Side-chain changes in a nanobody against a bacterial acetyltransferase

The target was a bacterial GCN5-related N-acetyltransferase: MIEIKEITAEETYPLRHKVMYPNHPFEYIKLPKDQEGTHFAVVKKAKNVTVVSLFFENDSAQFRKLATLESEQGQGHASKLLDFIITYAKKNNAKKLWCNARANKTSYYKKFGLEVSRPKIG

The starting binder was a nanobody of 119 residues: EVQLLESGGGLVQPGGSLRLSCAASGRDIEFFRMAWFRQAPGKERELVSEIRIPSTTNYADSVKGRFTISRDNSKNTLYLQMNSLKPEDTAVYYCNARSPGSGGKIDYWGQGTLVTVSS

Residues are numbered sequentially along each chain, not by an antibody scheme. All structures and binding effects described here were computed, and none was measured.

In the starting model, the binder's CDR1 lay against a target helix. Its Phe31 rested on target Thr87, Tyr88 and Lys91, while its Asp28 formed a salt bridge with Lys91 and its Arg27 hydrogen-bonded to Asn92 and the Lys91 backbone. In CDR2, Ile53 paired its backbone with target Glu6 on a strand and touched Tyr88, and Pro54 leaned on target Lys5. In CDR3, Pro100 sat against target Phe56, Tyr88 and Asn92, and Ser102 met target Glu57 and Asn58.

The first candidate, Arg52Lys + Gly104Tyr, ranked lower than the starting design. Lysine at CDR2 position 52 only grazed target Glu6, as arginine had, and the tyrosine in CDR3 found no lasting partner. Binder Pro54 shifted from target Lys5 to Ile4, and contacts appeared with target Phe84 and Phe56. The decline could not be assigned to either change alone.

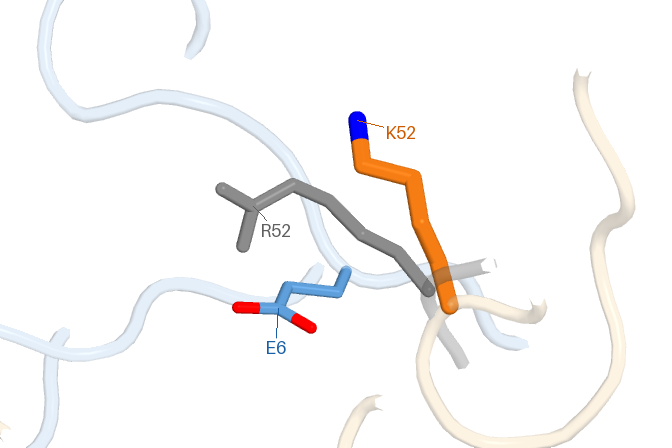
Arg52Lys beside target Glu6, with the old side chain in gray, the new one in orange and the target in blue. Only one of the repeated predictions is pictured each time, with dashes for its possible hydrogen bonds; a bond that most other predictions lack is treated as absent in the text.

Phe31Val was predicted to diminish binding. The aromatic ring had spanned target Thr87, Tyr88 and Lys91, whereas valine reached only Lys91. The backbone hydrogen bond to target Asn92 disappeared, as did the salt bridge from binder Asp28. Valine was probably too short to cover this face of the helix.

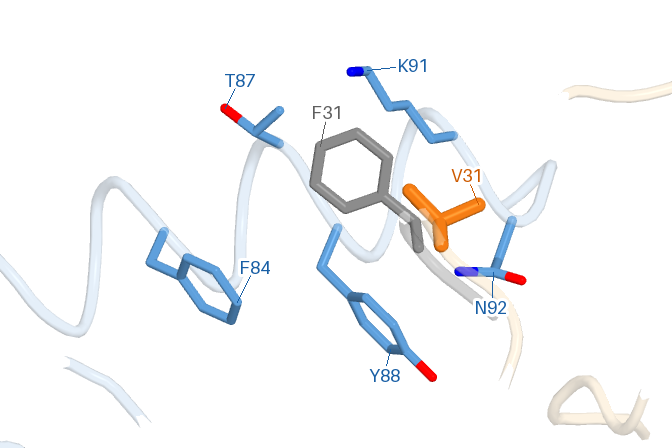
Phe31Val with target Phe84, Thr87, Tyr88, Lys91 and Asn92.

The calculation disfavored Gly101Arg, in CDR3. Where glycine had scarcely met target Phe56, arginine lay against it and hydrogen-bonded to the backbones of Asn58, Asn92 and Asn93. However, binder Arg27 lost its bond to Asn92, and binder Ser102 its bond to Asn58. Despite other gains at target Glu6 and Phe84, the arginine may have largely competed for partners already engaged.

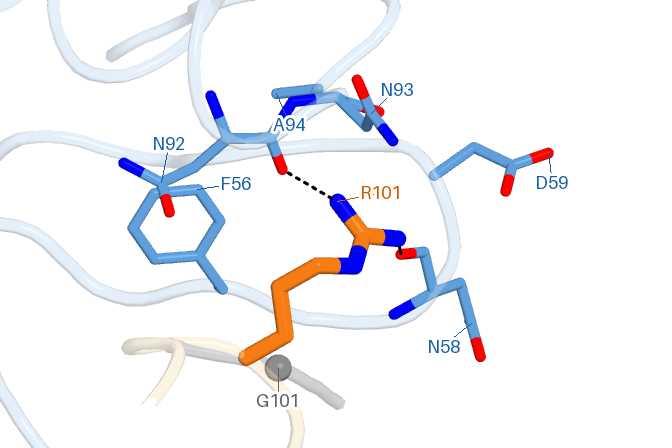
Gly101Arg among target Phe56, Asn58, Asn92 and Asn93.

Phe31Ile + Gly103Tyr ranked below the running best, still the starting design. Isoleucine, like valine, kept only target Lys91, whose salt bridge passed from binder Asp28 to Glu30. The tyrosine in CDR3 merely brushed target Glu36. Loss of the ring at position 31 was a plausible cause, although the pair did not separate the effects.

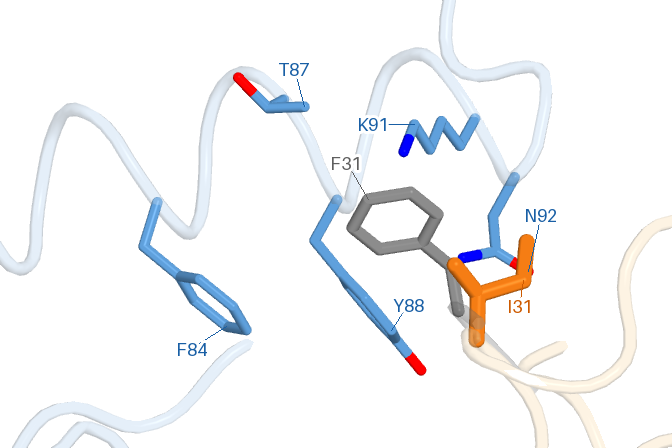
Phe31Ile facing target Thr87, Tyr88, Lys91 and Asn92.

Ile53Leu, in CDR2, was disfavored by the calculation. Leucine preserved both the backbone pairing with target Glu6 and the contact with Tyr88, so the contacts did not explain the result.

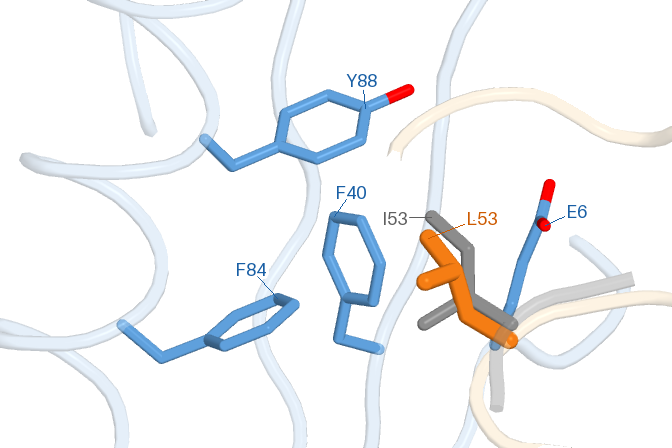
Ile53Leu with target Glu6, Phe40, Phe84 and Tyr88.

Lys105Leu was predicted to boost binding and became the running best. The CDR3 lysine had made no stable contact, while leucine lightly touched target Gln35, Glu36, Gly37 and Thr38. Binder Gly103 also gained a backbone-to-backbone hydrogen bond with target Phe56. A less flexible, uncharged side chain may have helped the loop settle against the target, and subsequent candidates were built on this design.

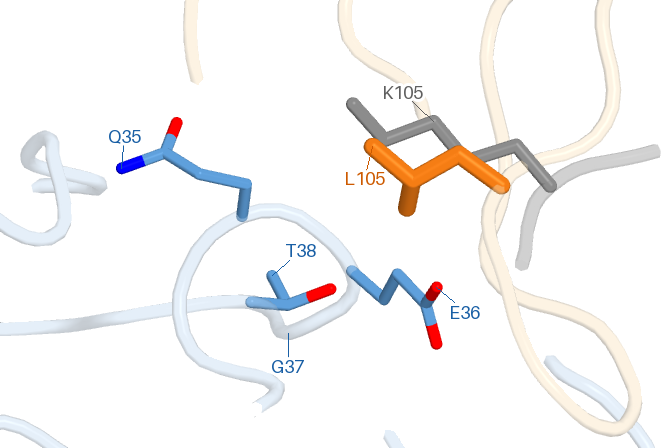
Lys105Leu near target Gln35, Glu36, Gly37 and Thr38.

Ile53Asn ranked far lower than the new running best. Asparagine kept the backbone pairing with target Glu6 but gave up the contact with Tyr88. CDR3 also lost contacts with target Phe56 and Glu57, though new polar links formed to Glu6 and Asn92. A polar amide was probably a poor substitute for hydrocarbon beside the tyrosine ring.

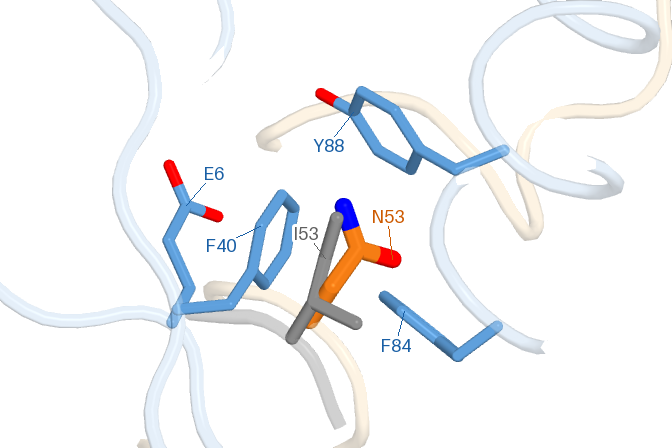
Ile53Asn with target Glu6, Phe40, Phe84 and Tyr88.

The calculation strongly disfavored Gly101Ile + Lys105's further substitution, Leu105Val. Isoleucine engaged target Phe56 no more than glycine had, and valine lost the light contact with target Gln35 through Thr38. Binder Ile53 also lost a hydrogen bond to target Glu6. Both new residues branch close to the backbone and may have constrained CDR3, but their separate costs remained unknown.

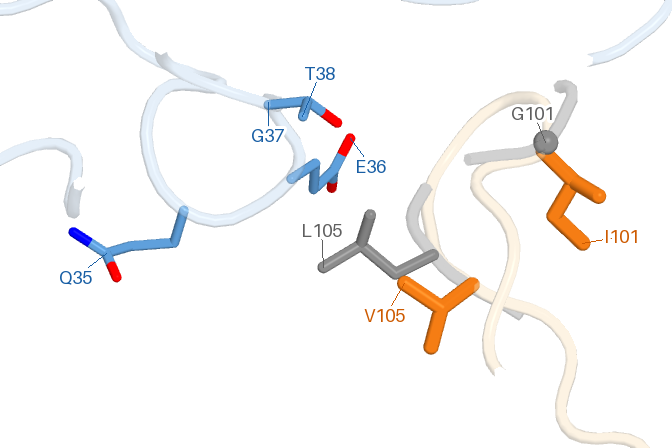
Gly101Ile + Leu105Val, with target Gln35, Glu36, Gly37 and Thr38.

Pro54Asn was predicted to diminish binding greatly. Proline had rested on target Lys5, but with asparagine the binder could not be placed reliably, leaving no new contacts to interpret. Because proline restricts its own backbone, it may have been holding CDR2 in shape.

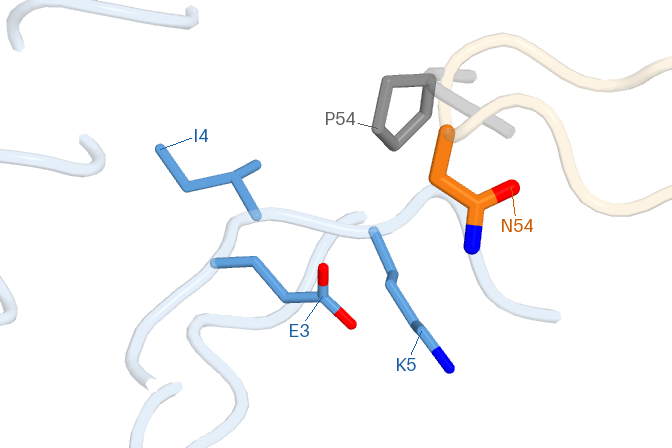
Pro54Asn beside target Glu3, Ile4 and Lys5.

Thr56Lys, also in CDR2, ranked much lower. Threonine had just grazed target Lys5, and the new lysine made no persistent contact. Binder Ile53 lost a hydrogen bond to target Glu6, and CDR3 lost contacts with Phe56 and Glu57, while polar links formed elsewhere. Repulsion between the new lysine and target Lys5 was one possible cause.

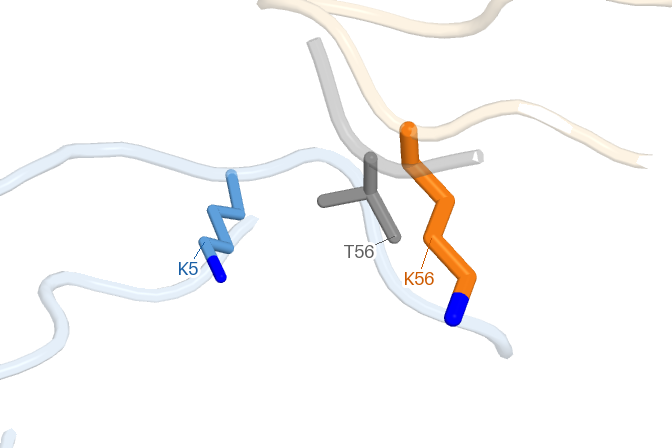
Thr56Lys near target Lys5.

Phe31Arg was disfavored by the calculation. Arginine still touched target Lys91, but it brought a positive charge close to that lysine and abandoned Thr87 and Tyr88. The salt bridge from binder Asp28 was lost again. Repulsion may have contributed, but the feature shared with valine and isoleucine was reduced coverage of the helix.

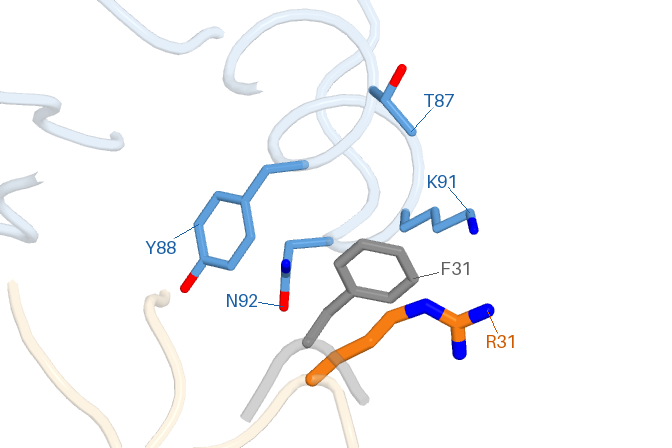
Phe31Arg facing target Thr87, Tyr88, Lys91 and Asn92.

For Arg52Val + Pro100Val, binding was predicted to diminish sharply. In the running best, binder Arg52 lay against target Glu6, and binder Pro100 fitted among target Phe56, Tyr88 and Asn92. The candidate yielded no trustworthy arrangement of the complex. Losing the arginine beside an acidic residue, losing the rigid proline beside aromatic ones, or both could have been responsible.

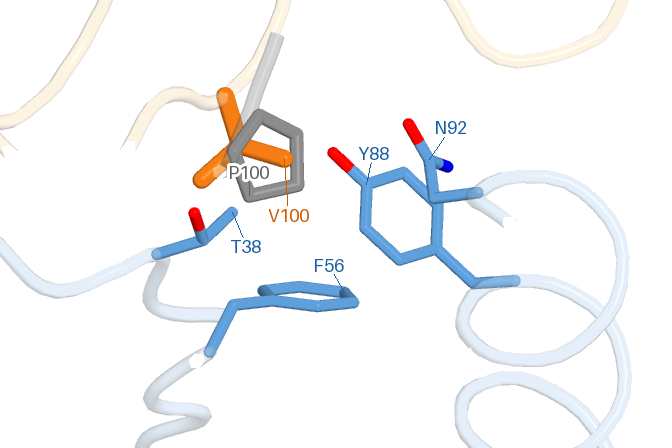
Pro100Val among target Thr38, Phe56, Tyr88 and Asn92.

Asp28Gln ranked about level with the running best and was not carried forward. The neutral glutamine in CDR1 gave up the salt bridge to target Lys91 and formed nothing durable in its place. That bridge apparently contributed little, as often happens when water competes for surface charges.

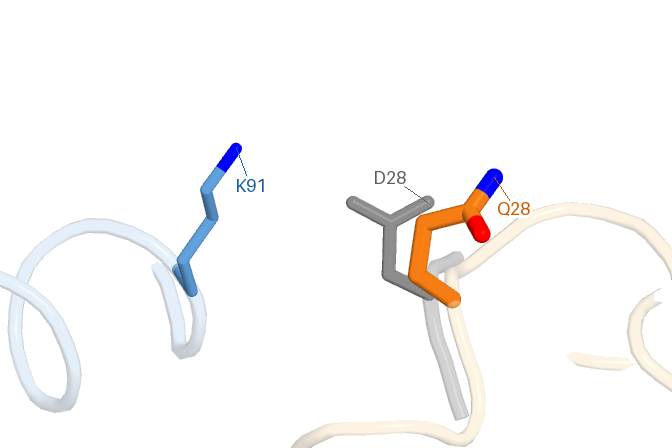
Asp28Gln beside target Lys91.

Ser102Arg + Gly103Ser was favored by the calculation and became the running best. Binder Ser102 had touched target Glu57 and bonded to the Asn58 backbone. Arginine instead lay along Asn58, hydrogen-bonded to it both between backbones and through a further link, and formed a salt bridge with target Asp59. Position 103 exchanged its backbone bond with target Phe56 for a hydrogen bond to Glu57, and binder Glu1, in the framework, reached target Asn93. A positive charge and a hydroxyl group plausibly suited this acidic stretch, but neither change was tested alone.

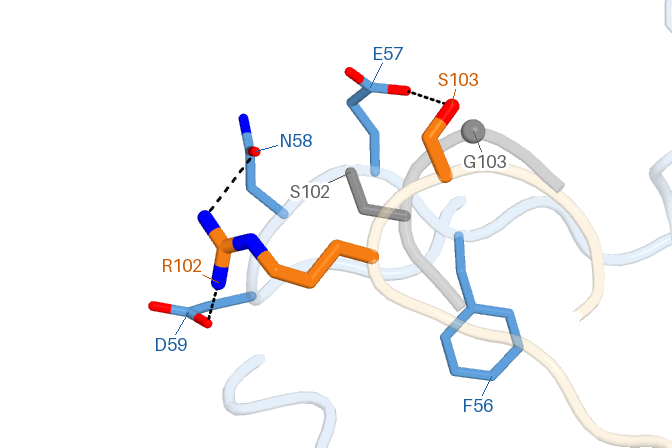
Ser102Arg + Gly103Ser along target Phe56, Glu57, Asn58 and Asp59.

Pro54Ala ranked far below that design. Alanine only skimmed target Ile4 and Lys5, where proline had sat against Lys5. Binder Ile53 gained contacts with target Glu6 and Phe40, but binder Ser103 lost its bond to Glu57. As with asparagine, removing the proline ring may have loosened CDR2.

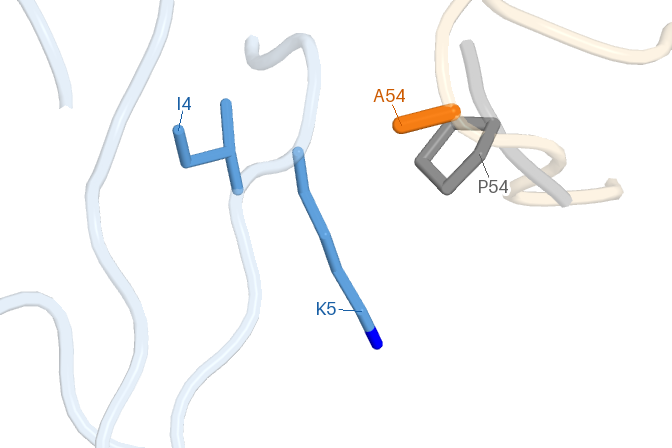
Pro54Ala beside target Ile4 and Lys5.

Phe31Tyr + Pro54Ala was strongly disfavored by the calculation. Tyrosine retained target Tyr88 and Lys91 but not Thr87, and the hydrogen bonds from binder Glu1 and Ser103 disappeared. Here alanine did rest on target Lys5, suggesting that this contact alone could not replace proline. Since Pro54Ala had fared so poorly by itself, the effect of tyrosine remained unresolved.

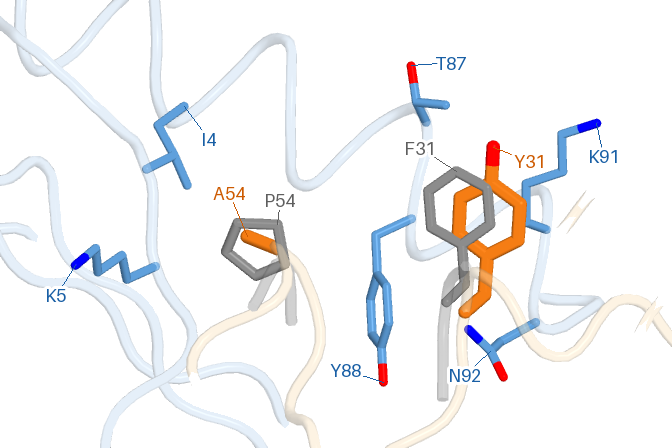
Phe31Tyr + Pro54Ala with target Ile4, Lys5, Thr87, Tyr88, Lys91 and Asn92.

The best design overall carried Ser102Arg + Gly103Ser + Lys105Leu. It ranked higher than the start, and its interface was predicted with moderate confidence.

Its sequence was: EVQLLESGGGLVQPGGSLRLSCAASGRDIEFFRMAWFRQAPGKERELVSEIRIPSTTNYADSVKGRFTISRDNSKNTLYLQMNSLKPEDTAVYYCNARSPGRSGLIDYWGQGTLVTVSS

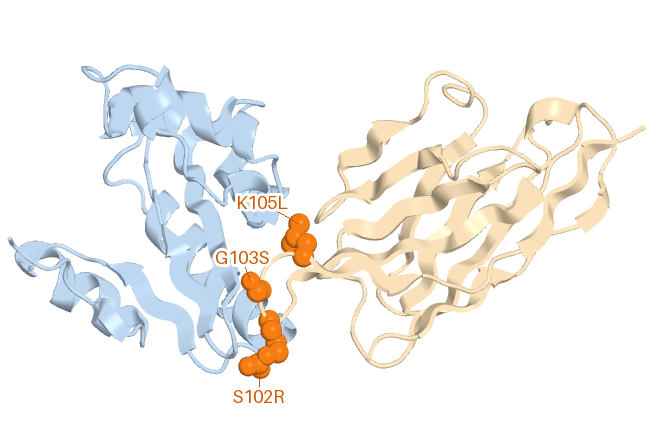
The final complex, with the target in pale blue, the binder in pale orange and the side chains that differ from the start as orange spheres.

Against this target, the predictions favored keeping the binder's nonpolar contacts: Phe31 across the helix at target Thr87, Tyr88 and Lys91, Ile53 between target Glu6 and Tyr88, and Pro54 beside target Lys5. Shape seemed to matter, since even leucine did not replace Ile53, and every candidate lacking Pro54 ranked far lower. Binder Pro100 and Arg52 also appeared worth keeping, although they were only replaced together, whereas the Asp28 salt bridge seemed dispensable.

The predicted gains lay in CDR3, with arginine and serine together at 102 and 103 facing target Glu57 through Asp59, and leucine at 105 beside target Glu36. The predictions argued against aliphatic or positively charged replacements at binder position 31, a polar amide at 53, lysine at 56 and arginine at 101. Bulky replacements for the glycines at 101, 103 and 104 appeared only in lower-ranked candidates, though mostly alongside another change.